Changing a minibinder against a Nocardia carrier domain

The target is a carrier domain-containing protein from Nocardia.

Target sequence: MNRAEVVAEIFALIKRFLPEYEGGNDESISFTAAGVDSLTTVDLIVASESKFGVEIPDTELPKLTTVSDLADYVMQHESDESGAA

Starting binder: SGKEFRKEVYRILLLIVNQNPELKDLDEEDIEEVEDIILEMIKDGKDEEEAKRALRAISEETLFEMLLEVKKKK

Modelled complex:
């Protein structure tokens, strides 16, 4: 997947967990500023690990505060799944 | 499984600690202490969905206060 597709999928996951999500399509807004609580953020992280075939270690988790951060992580850590499927 | 749920609880607590300056001097052992309390409150025998619903019922504000109490004991 390209970066724009990854960003779109992350927003789709957010809106699935939070149908009233008010962050729009701004990938730079922090999850906390957009009203995403810590439980929902972890749900998003777990769903993203499964969706994109990545593992996010606990040491990286606090650094992923925006959709942009998460998308960058996904793009940098995609396993071989992009070619295998 | 129980290990996956424990990991989710730890991740939630870790995010709360990192988002709140009052809690930033808590270490892994402090977070695990709260994690243990939460897991004990969410009784054995629950399936994953039941456990997750119980966790949501605790509220983020309550989780913050539990972490703050551990800090006060230091």
């Amino acid at each position: 997947m390209n970066r724009a597709e990854v960003v779109a999928e992350i927003f789709a996951l957010i809106k699935r967990f939070l149908p009233e999500y008010e962050g729009g399509n701004d990938e730079s807004i922090s999850f906390t500023a957009a009203g995403v609580d810590s439980l929902t953020t972890v749900d998003l992280i777990v769903a993203s690990e499964s969706k994109f075939g990545v593992e996010i270690p606990d040491t990286e988790l606090p650094k992923l505060t925006t959709v942009s951060d998460l998308a960058d992580y996904v793009m940098q850590h995609e396993s071989d799944e992009s070619g295998a499927a | 499984s129980g290990k996956e749920f424990r990991k989710e609880v730890y991740r939630i607590l870790l995010l709360i600690v990192n988002q709140n300056p009052e809690l930033k001097d808590l270490d892994e052992e402090d977070i695990e202490e709260v994690e243990d309390i939460i897991l004990e409150m969410i009784k054995d025998g629950k399936d994953e969905e039941e456990a997750k619903r119980a966790l949501r019922a605790i509220s983020e504000e309550t989780l913050f206060e539990m972490l703050l109490e551990v800090k006060k004991k230091k």

All structures and effects on binding described here are computed predictions, not measurements.

Trial 1 makes Lys3→Pro in the binder's first helix and Lys71→Ala in its fourth, and the design ranks higher. Neither position holds a steady target contact before or after, and binder Arg56 loses its salt bridge to target Asp43, so the contacts do not explain the gain. This design becomes the template, the running best on which changes are made.

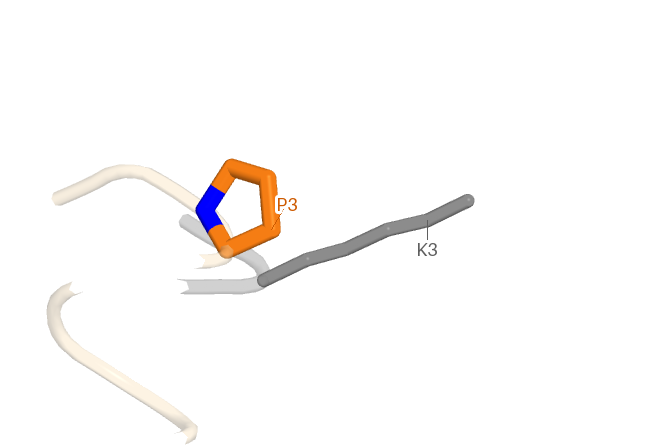
Lys3→Pro, with no target residue near enough to draw; close-ups show old side chains in gray, new ones in orange and target residues in blue. Each close-up shows one of several predicted models, with close polar atoms joined by dashes; a bond that most other predictions lack is treated as absent in the text.

Trial 2 pairs Tyr10→Phe with Leu14→Val in helix 1, and predicted affinity decreases. Phe10 still rests against target Asp58 but lacks the hydroxyl. Leu14 reached both Asp58 and Pro62 of the target, whereas the shorter valine reaches only Pro62. Either change could be responsible, and neither is kept.

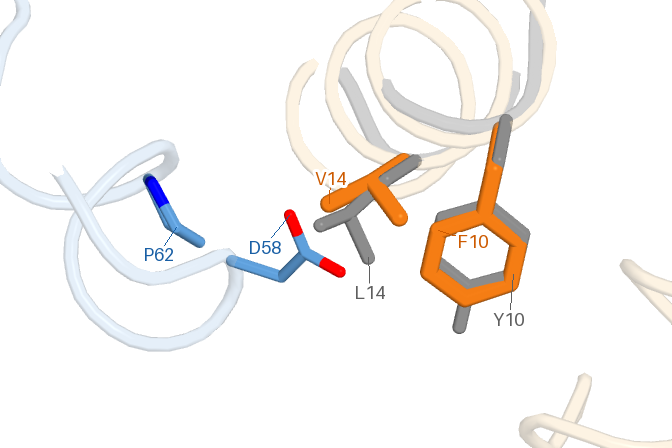
Tyr10→Phe and Leu14→Val beside target Asp58 and Pro62.

Trial 3, Arg11→Asn in helix 1, is predicted to diminish binding. The arginine lies against target Val42 and Leu61, forms salt bridges with Glu49 and Asp58, and hydrogen bonds to the Ile56 backbone. Short, neutral asparagine retains only the Leu61 contact. The site appears to need both length and positive charge, and Arg11 stays.

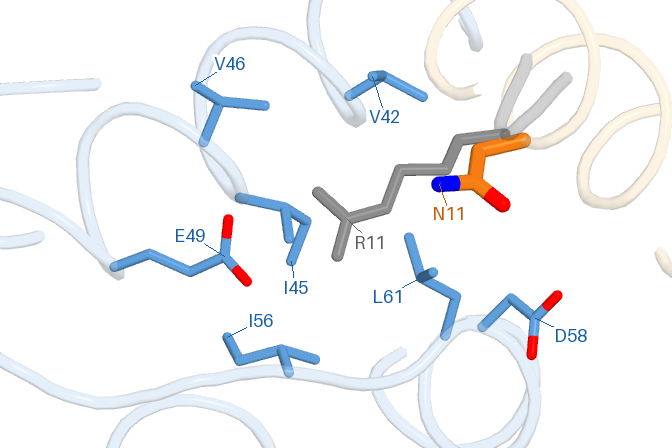
Arg11→Asn among target Val42, Glu49, Ile56, Asp58 and Leu61.

Trial 4 combines Gln19→His in helix 1 with Arg56→Lys in helix 3, and ranks about level with the template. Gln19 only grazes target Thr32 and Ser38, and histidine grazes just Thr32. Lys56 keeps the arginine's contact with target Leu39, trading a salt bridge to Asp37 and a hydrogen bond to Thr40 for a salt bridge to Asp43. Either cation seems to suit this acidic patch. The template is unchanged.

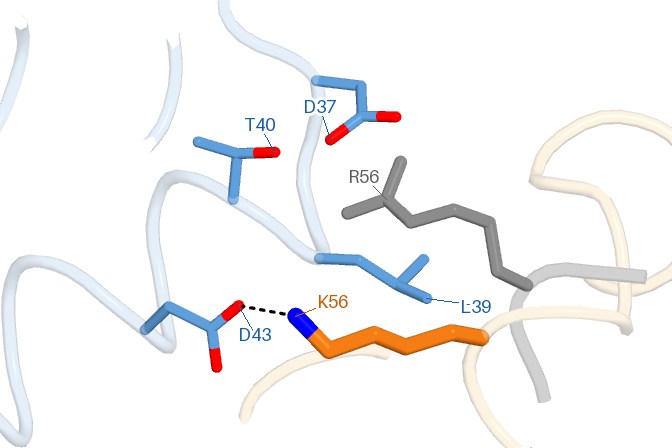
Arg56→Lys near target Asp37, Leu39, Thr40 and Asp43.

In trial 5, Glu8→Tyr in helix 1 is predicted to boost binding. The glutamate touched target Val42 but placed its negative charge near Asp43. Tyrosine lies against both and hydrogen bonds to Asp43, probably turning a repulsion into an attraction. Binder Arg56 also regains its bridge to Asp43, and binder Gln19 hydrogen bonds to target Ser38. Tyr8 enters the template.

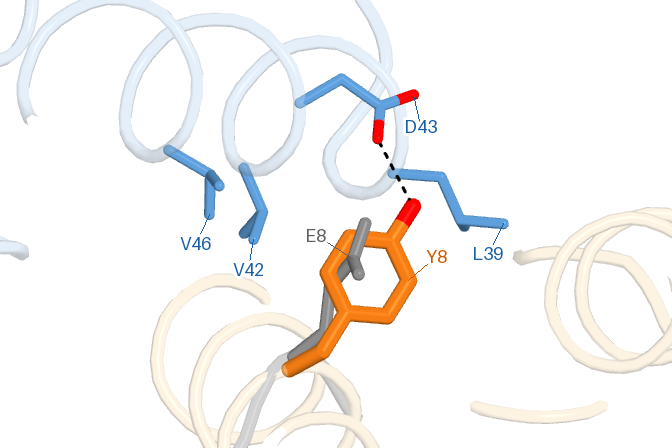
Glu8→Tyr with target Leu39, Val42, Asp43 and Val46.

Trial 6 makes Arg11→Glu and Asn18→Ser in helix 1, plus Leu55→Ile and Arg56→Phe in helix 3. It ranks far lower. Glu11 keeps the nonpolar contacts but loses the arginine's polar ones and sets a like charge beside target Asp58. Phe56 still meets target Leu39 but gives up the bonds to Asp37, Thr40 and Asp43. Ser18 retains target Pro62, while Ile55 only brushes Leu39. Removing two cations from an acidic surface is the likely cost, though no change is isolated. The set is dropped.

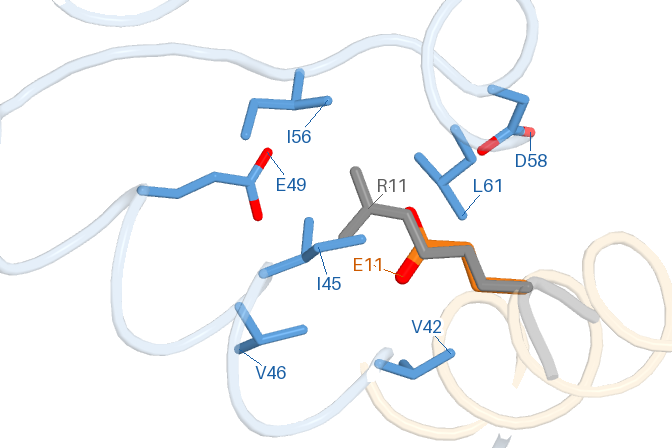
Arg11→Glu among target Val42, Glu49, Ile56, Asp58 and Leu61.

With Ile12→Thr in helix 1 and Leu63→Ser in helix 4, trial 7 sharply decreases predicted affinity. Ile12 covers target Leu39 and Val42, while threonine reaches only Leu39. Ser63 loses the leucine's faint touch on Leu39, and binder Arg56 and Glu60 each lose polar bonds. Smaller, polar side chains probably suit this hydrophobic spot poorly and may also loosen the binder's own packing. Both changes are discarded.

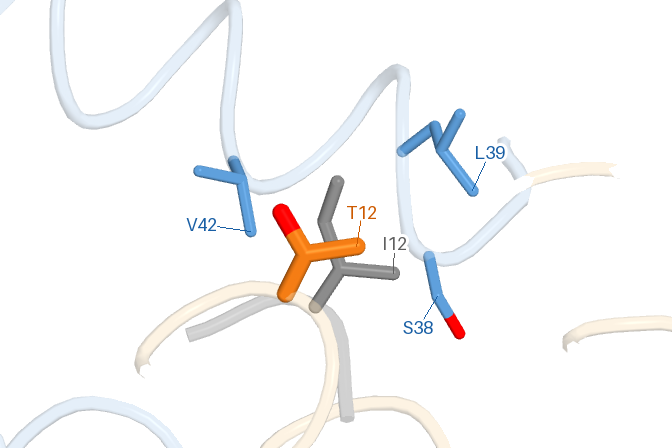
Ile12→Thr facing target Ser38, Leu39 and Val42.

Trial 8 brings Ile12→Pro and Leu15→Ile in helix 1 together with Leu55→Met and Arg56→Ala in helix 3, and ranks lower. Pro12 keeps target Leu39 and Val42 and adds Ser38, though proline can strain a helix. Ile15 holds target Thr41 and gains Ser38 but lets go of Val42 and Leu61. Met55 preserves the Leu39 contact, whereas Ala56 sheds all the arginine's polar bonds. Several causes are plausible, and the template stands.

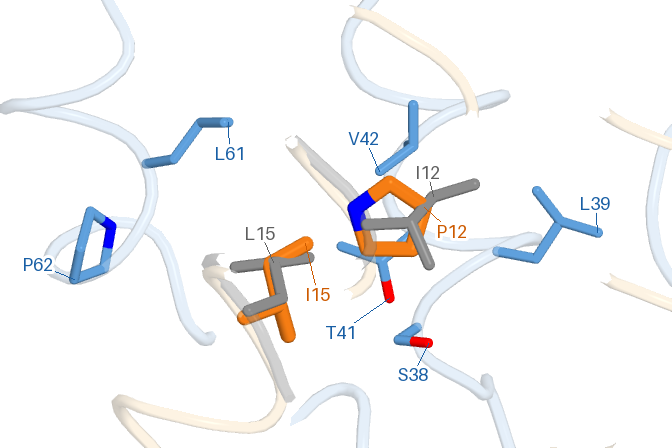
Ile12→Pro and Leu15→Ile with target Ser38, Leu39, Thr41, Val42 and Leu61.

Trial 9 makes Lys7→Arg in helix 1, Glu35→Arg and Ile38→Val in helix 2, and Ser59→Gly in a loop. Predicted affinity increases. Lys7 hardly reached target Asp58, but arginine bridges to both Glu55 and Asp58 and hydrogen bonds to the Ile56 backbone, as its broad, charged tip allows. The other three positions have no steady target contact, making Arg7 the likeliest contributor, although it is not tested alone. All four join the template.

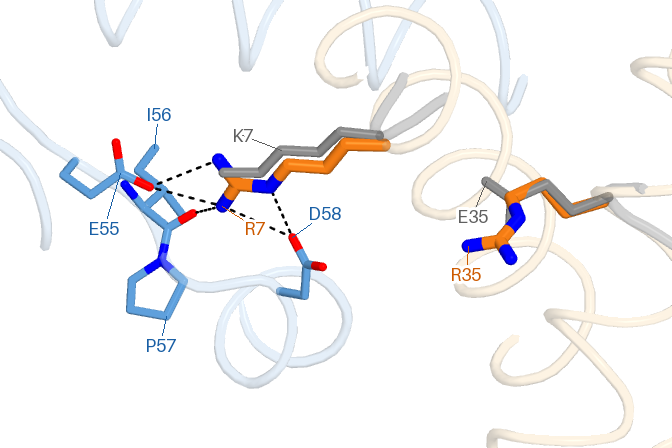
Lys7→Arg and Glu35→Arg, with target Glu55, Ile56, Pro57 and Asp58.

Trial 10 combines Leu14→Tyr and Asn18→Ser in helix 1, Leu55→Ser in helix 3 and Glu60→Asp in helix 4, and is predicted to diminish binding greatly. Tyr14 adds target Thr59 to the leucine's contacts, while positions 18 and 55 keep theirs. Asp60 preserves the glutamate's hydrogen bonds to target Ser38 and adds one to the Leu39 backbone, but now presses against Asp37. Crowding like charges may hurt, yet the contacts offer no clear explanation. Nothing is carried forward.

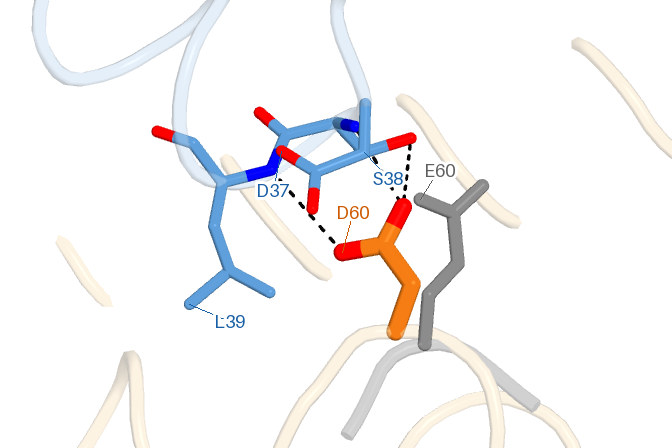
Glu60→Asp beside target Asp37, Ser38 and Leu39.

Trial 11, Leu14→Val in helix 1 with Asp47→Ser in a loop, leaves predicted affinity essentially unchanged. Valine again loses target Asp58 and keeps Pro62, and position 47 has no steady contact. This hints that Tyr10→Phe caused the drop in trial 2, although the template has since gained Arg7, which could compensate at Asp58. Neither change is adopted.

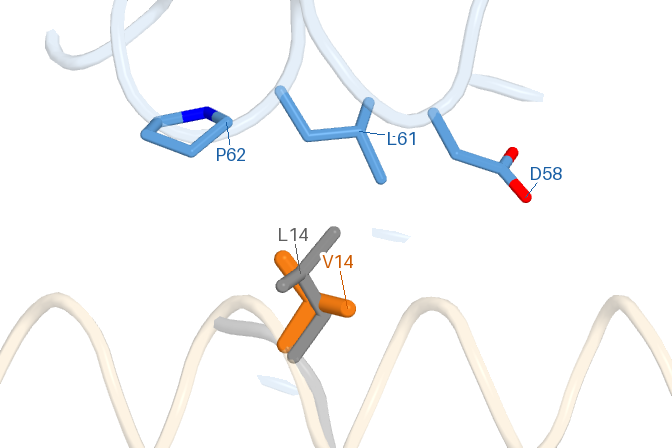
Leu14→Val near target Asp58, Leu61 and Pro62.

Trial 12 makes Asn18→Ala in helix 1, Glu32→Ala in helix 2, and Asn20→His and Asp44→Ser in loops. The ranking hardly moves. Alanine meets target Pro62 as asparagine did, suggesting that the amide is dispensable, and the other positions stay clear of the target. The template remains as it is.

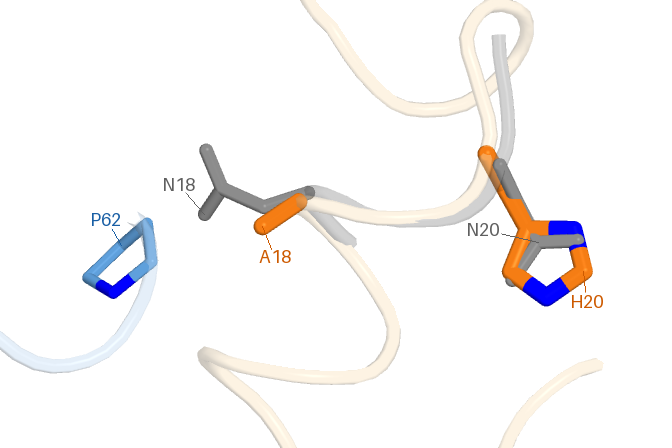
Asn18→Ala and Asn20→His, with target Pro62.

In trial 13, Ile12→Leu and Ile16→Leu in helix 1 rank lower. Leu12 keeps target Leu39 and Val42 and adds Ser38, and Leu16 firms up a faint contact with Ser38. However, binder Arg56 loses its hydrogen bond to target Thr40, and binder Glu60 no longer lies snugly against Ser38. The different branching may displace these neighbours, so shape seems to matter as well as hydrophobicity. The isoleucines stay.

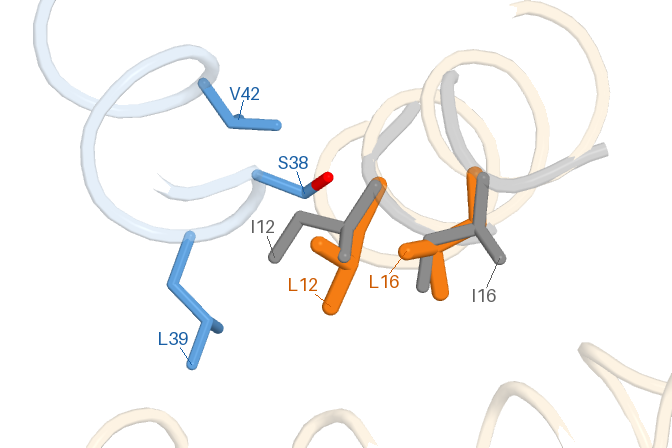
Ile12→Leu and Ile16→Leu facing target Ser38, Leu39 and Val42.

Trial 14, Glu29→Ala in helix 2, has no appreciable predicted effect on binding. This fits a position where neither side chain steadily touches the target, and the change is not kept.

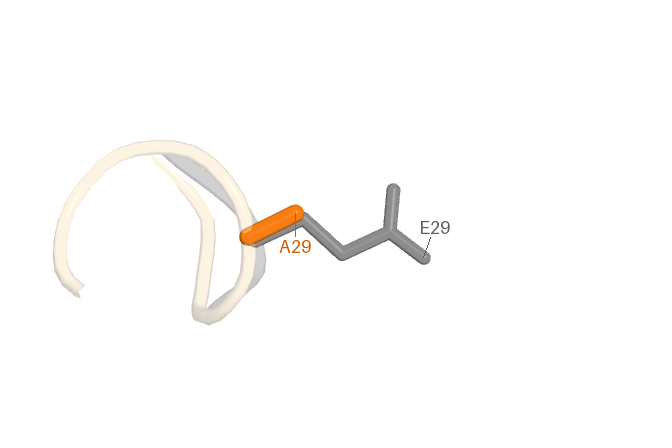
Glu29→Ala, with no target residue near enough to draw.

Trial 15 makes Leu15→Gln and Asn18→Asp in helix 1, Arg56→Lys in helix 3 and Leu63→Tyr in helix 4. Predicted affinity decreases. Gln15 keeps target Thr41 but exchanges Leu61 for Ser38, and Asp18 still meets Pro62 while adding negative charge near an acidic target. Lys56 retains Leu39 and Asp43 but loses Asp37 and Thr40, and Tyr63 loses the light touch on Leu39. Since Lys56 was tolerated in trial 4, the other changes are likelier causes, perhaps the lost leucine pairing at position 15. The template is retained.

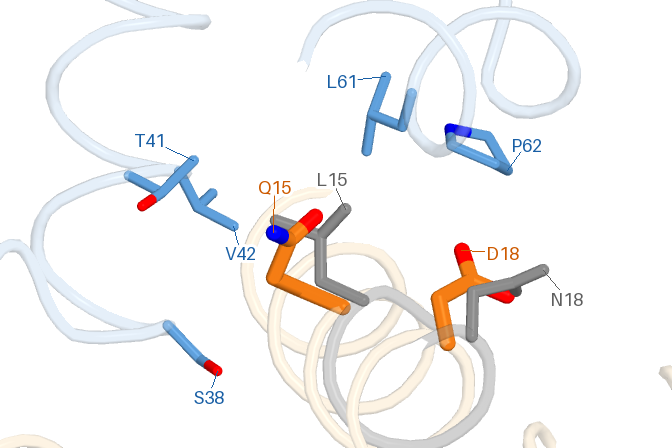
Leu15→Gln and Asn18→Asp with target Ser38, Thr41, Val42, Leu61 and Pro62.

Trial 16 combines Arg11→His, Leu15→Tyr and Asn18→Val in helix 1 with Glu60→His in helix 4, and ranks much lower. The binder cannot be placed reliably, so the new contacts are unknown. Losing Arg11's salt bridges, crowding Leu15's site by target Thr41 and Leu61, or disturbing Glu60's bonds to target Ser38 could each contribute. The changes are set aside.

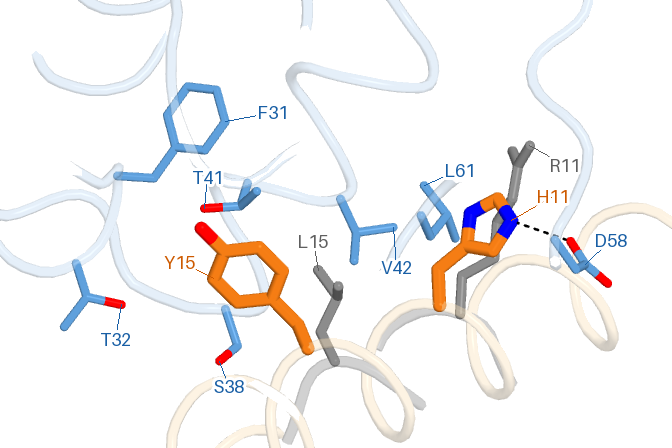
Arg11→His and Leu15→Tyr with target Thr32, Ser38, Thr41, Val42, Asp58 and Leu61.

The best design overall comes from trial 9 and carries Lys3→Pro, Lys7→Arg, Glu8→Tyr, Glu35→Arg, Ile38→Val, Ser59→Gly and Lys71→Ala. It ranks far higher than the start, and its interface is predicted with confidence.

Final binder: SGPEFRRYVYRILLLIVNQNPELKDLDEEDIEEVRDIVLEMIKDGKDEEEAKRALRAIGEETLFEMLLEVAKKK

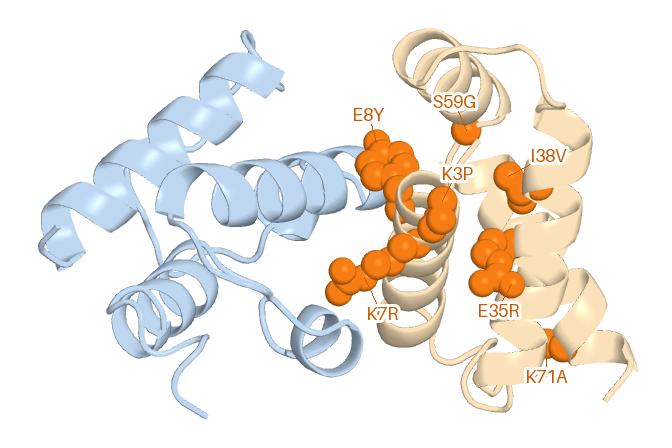
The final complex, with the target in pale blue, the binder in pale orange and side chains that differ from the start as orange spheres.

Against this target, the predictions favor a helix that covers a hydrophobic patch and brings positive charge to the surrounding acids. Binder Arg11 and Arg7 serve target Glu49, Glu55, Asp58 and the Ile56 backbone, while arginine or lysine at binder position 56 serves the patch around Asp37 and Asp43. Tyrosine at binder position 8 suits target Val42 and Asp43, and Tyr10 may be worth keeping beside Asp58. The preferred hydrophobic core, judged from combined changes, is binder Ile12 on target Leu39 and Val42 and binder Leu15 on Thr41 and Leu61. Binder Glu60 supplies hydrogen bonds to target Ser38, and positions 14 and 18 appear to tolerate smaller side chains against Pro62.

The predictions disfavor shortening Arg11 or reversing its charge, an acid at position 8, and probably polar or differently shaped residues at 12 and 15. Extra contacts alone do not reliably raise predicted affinity.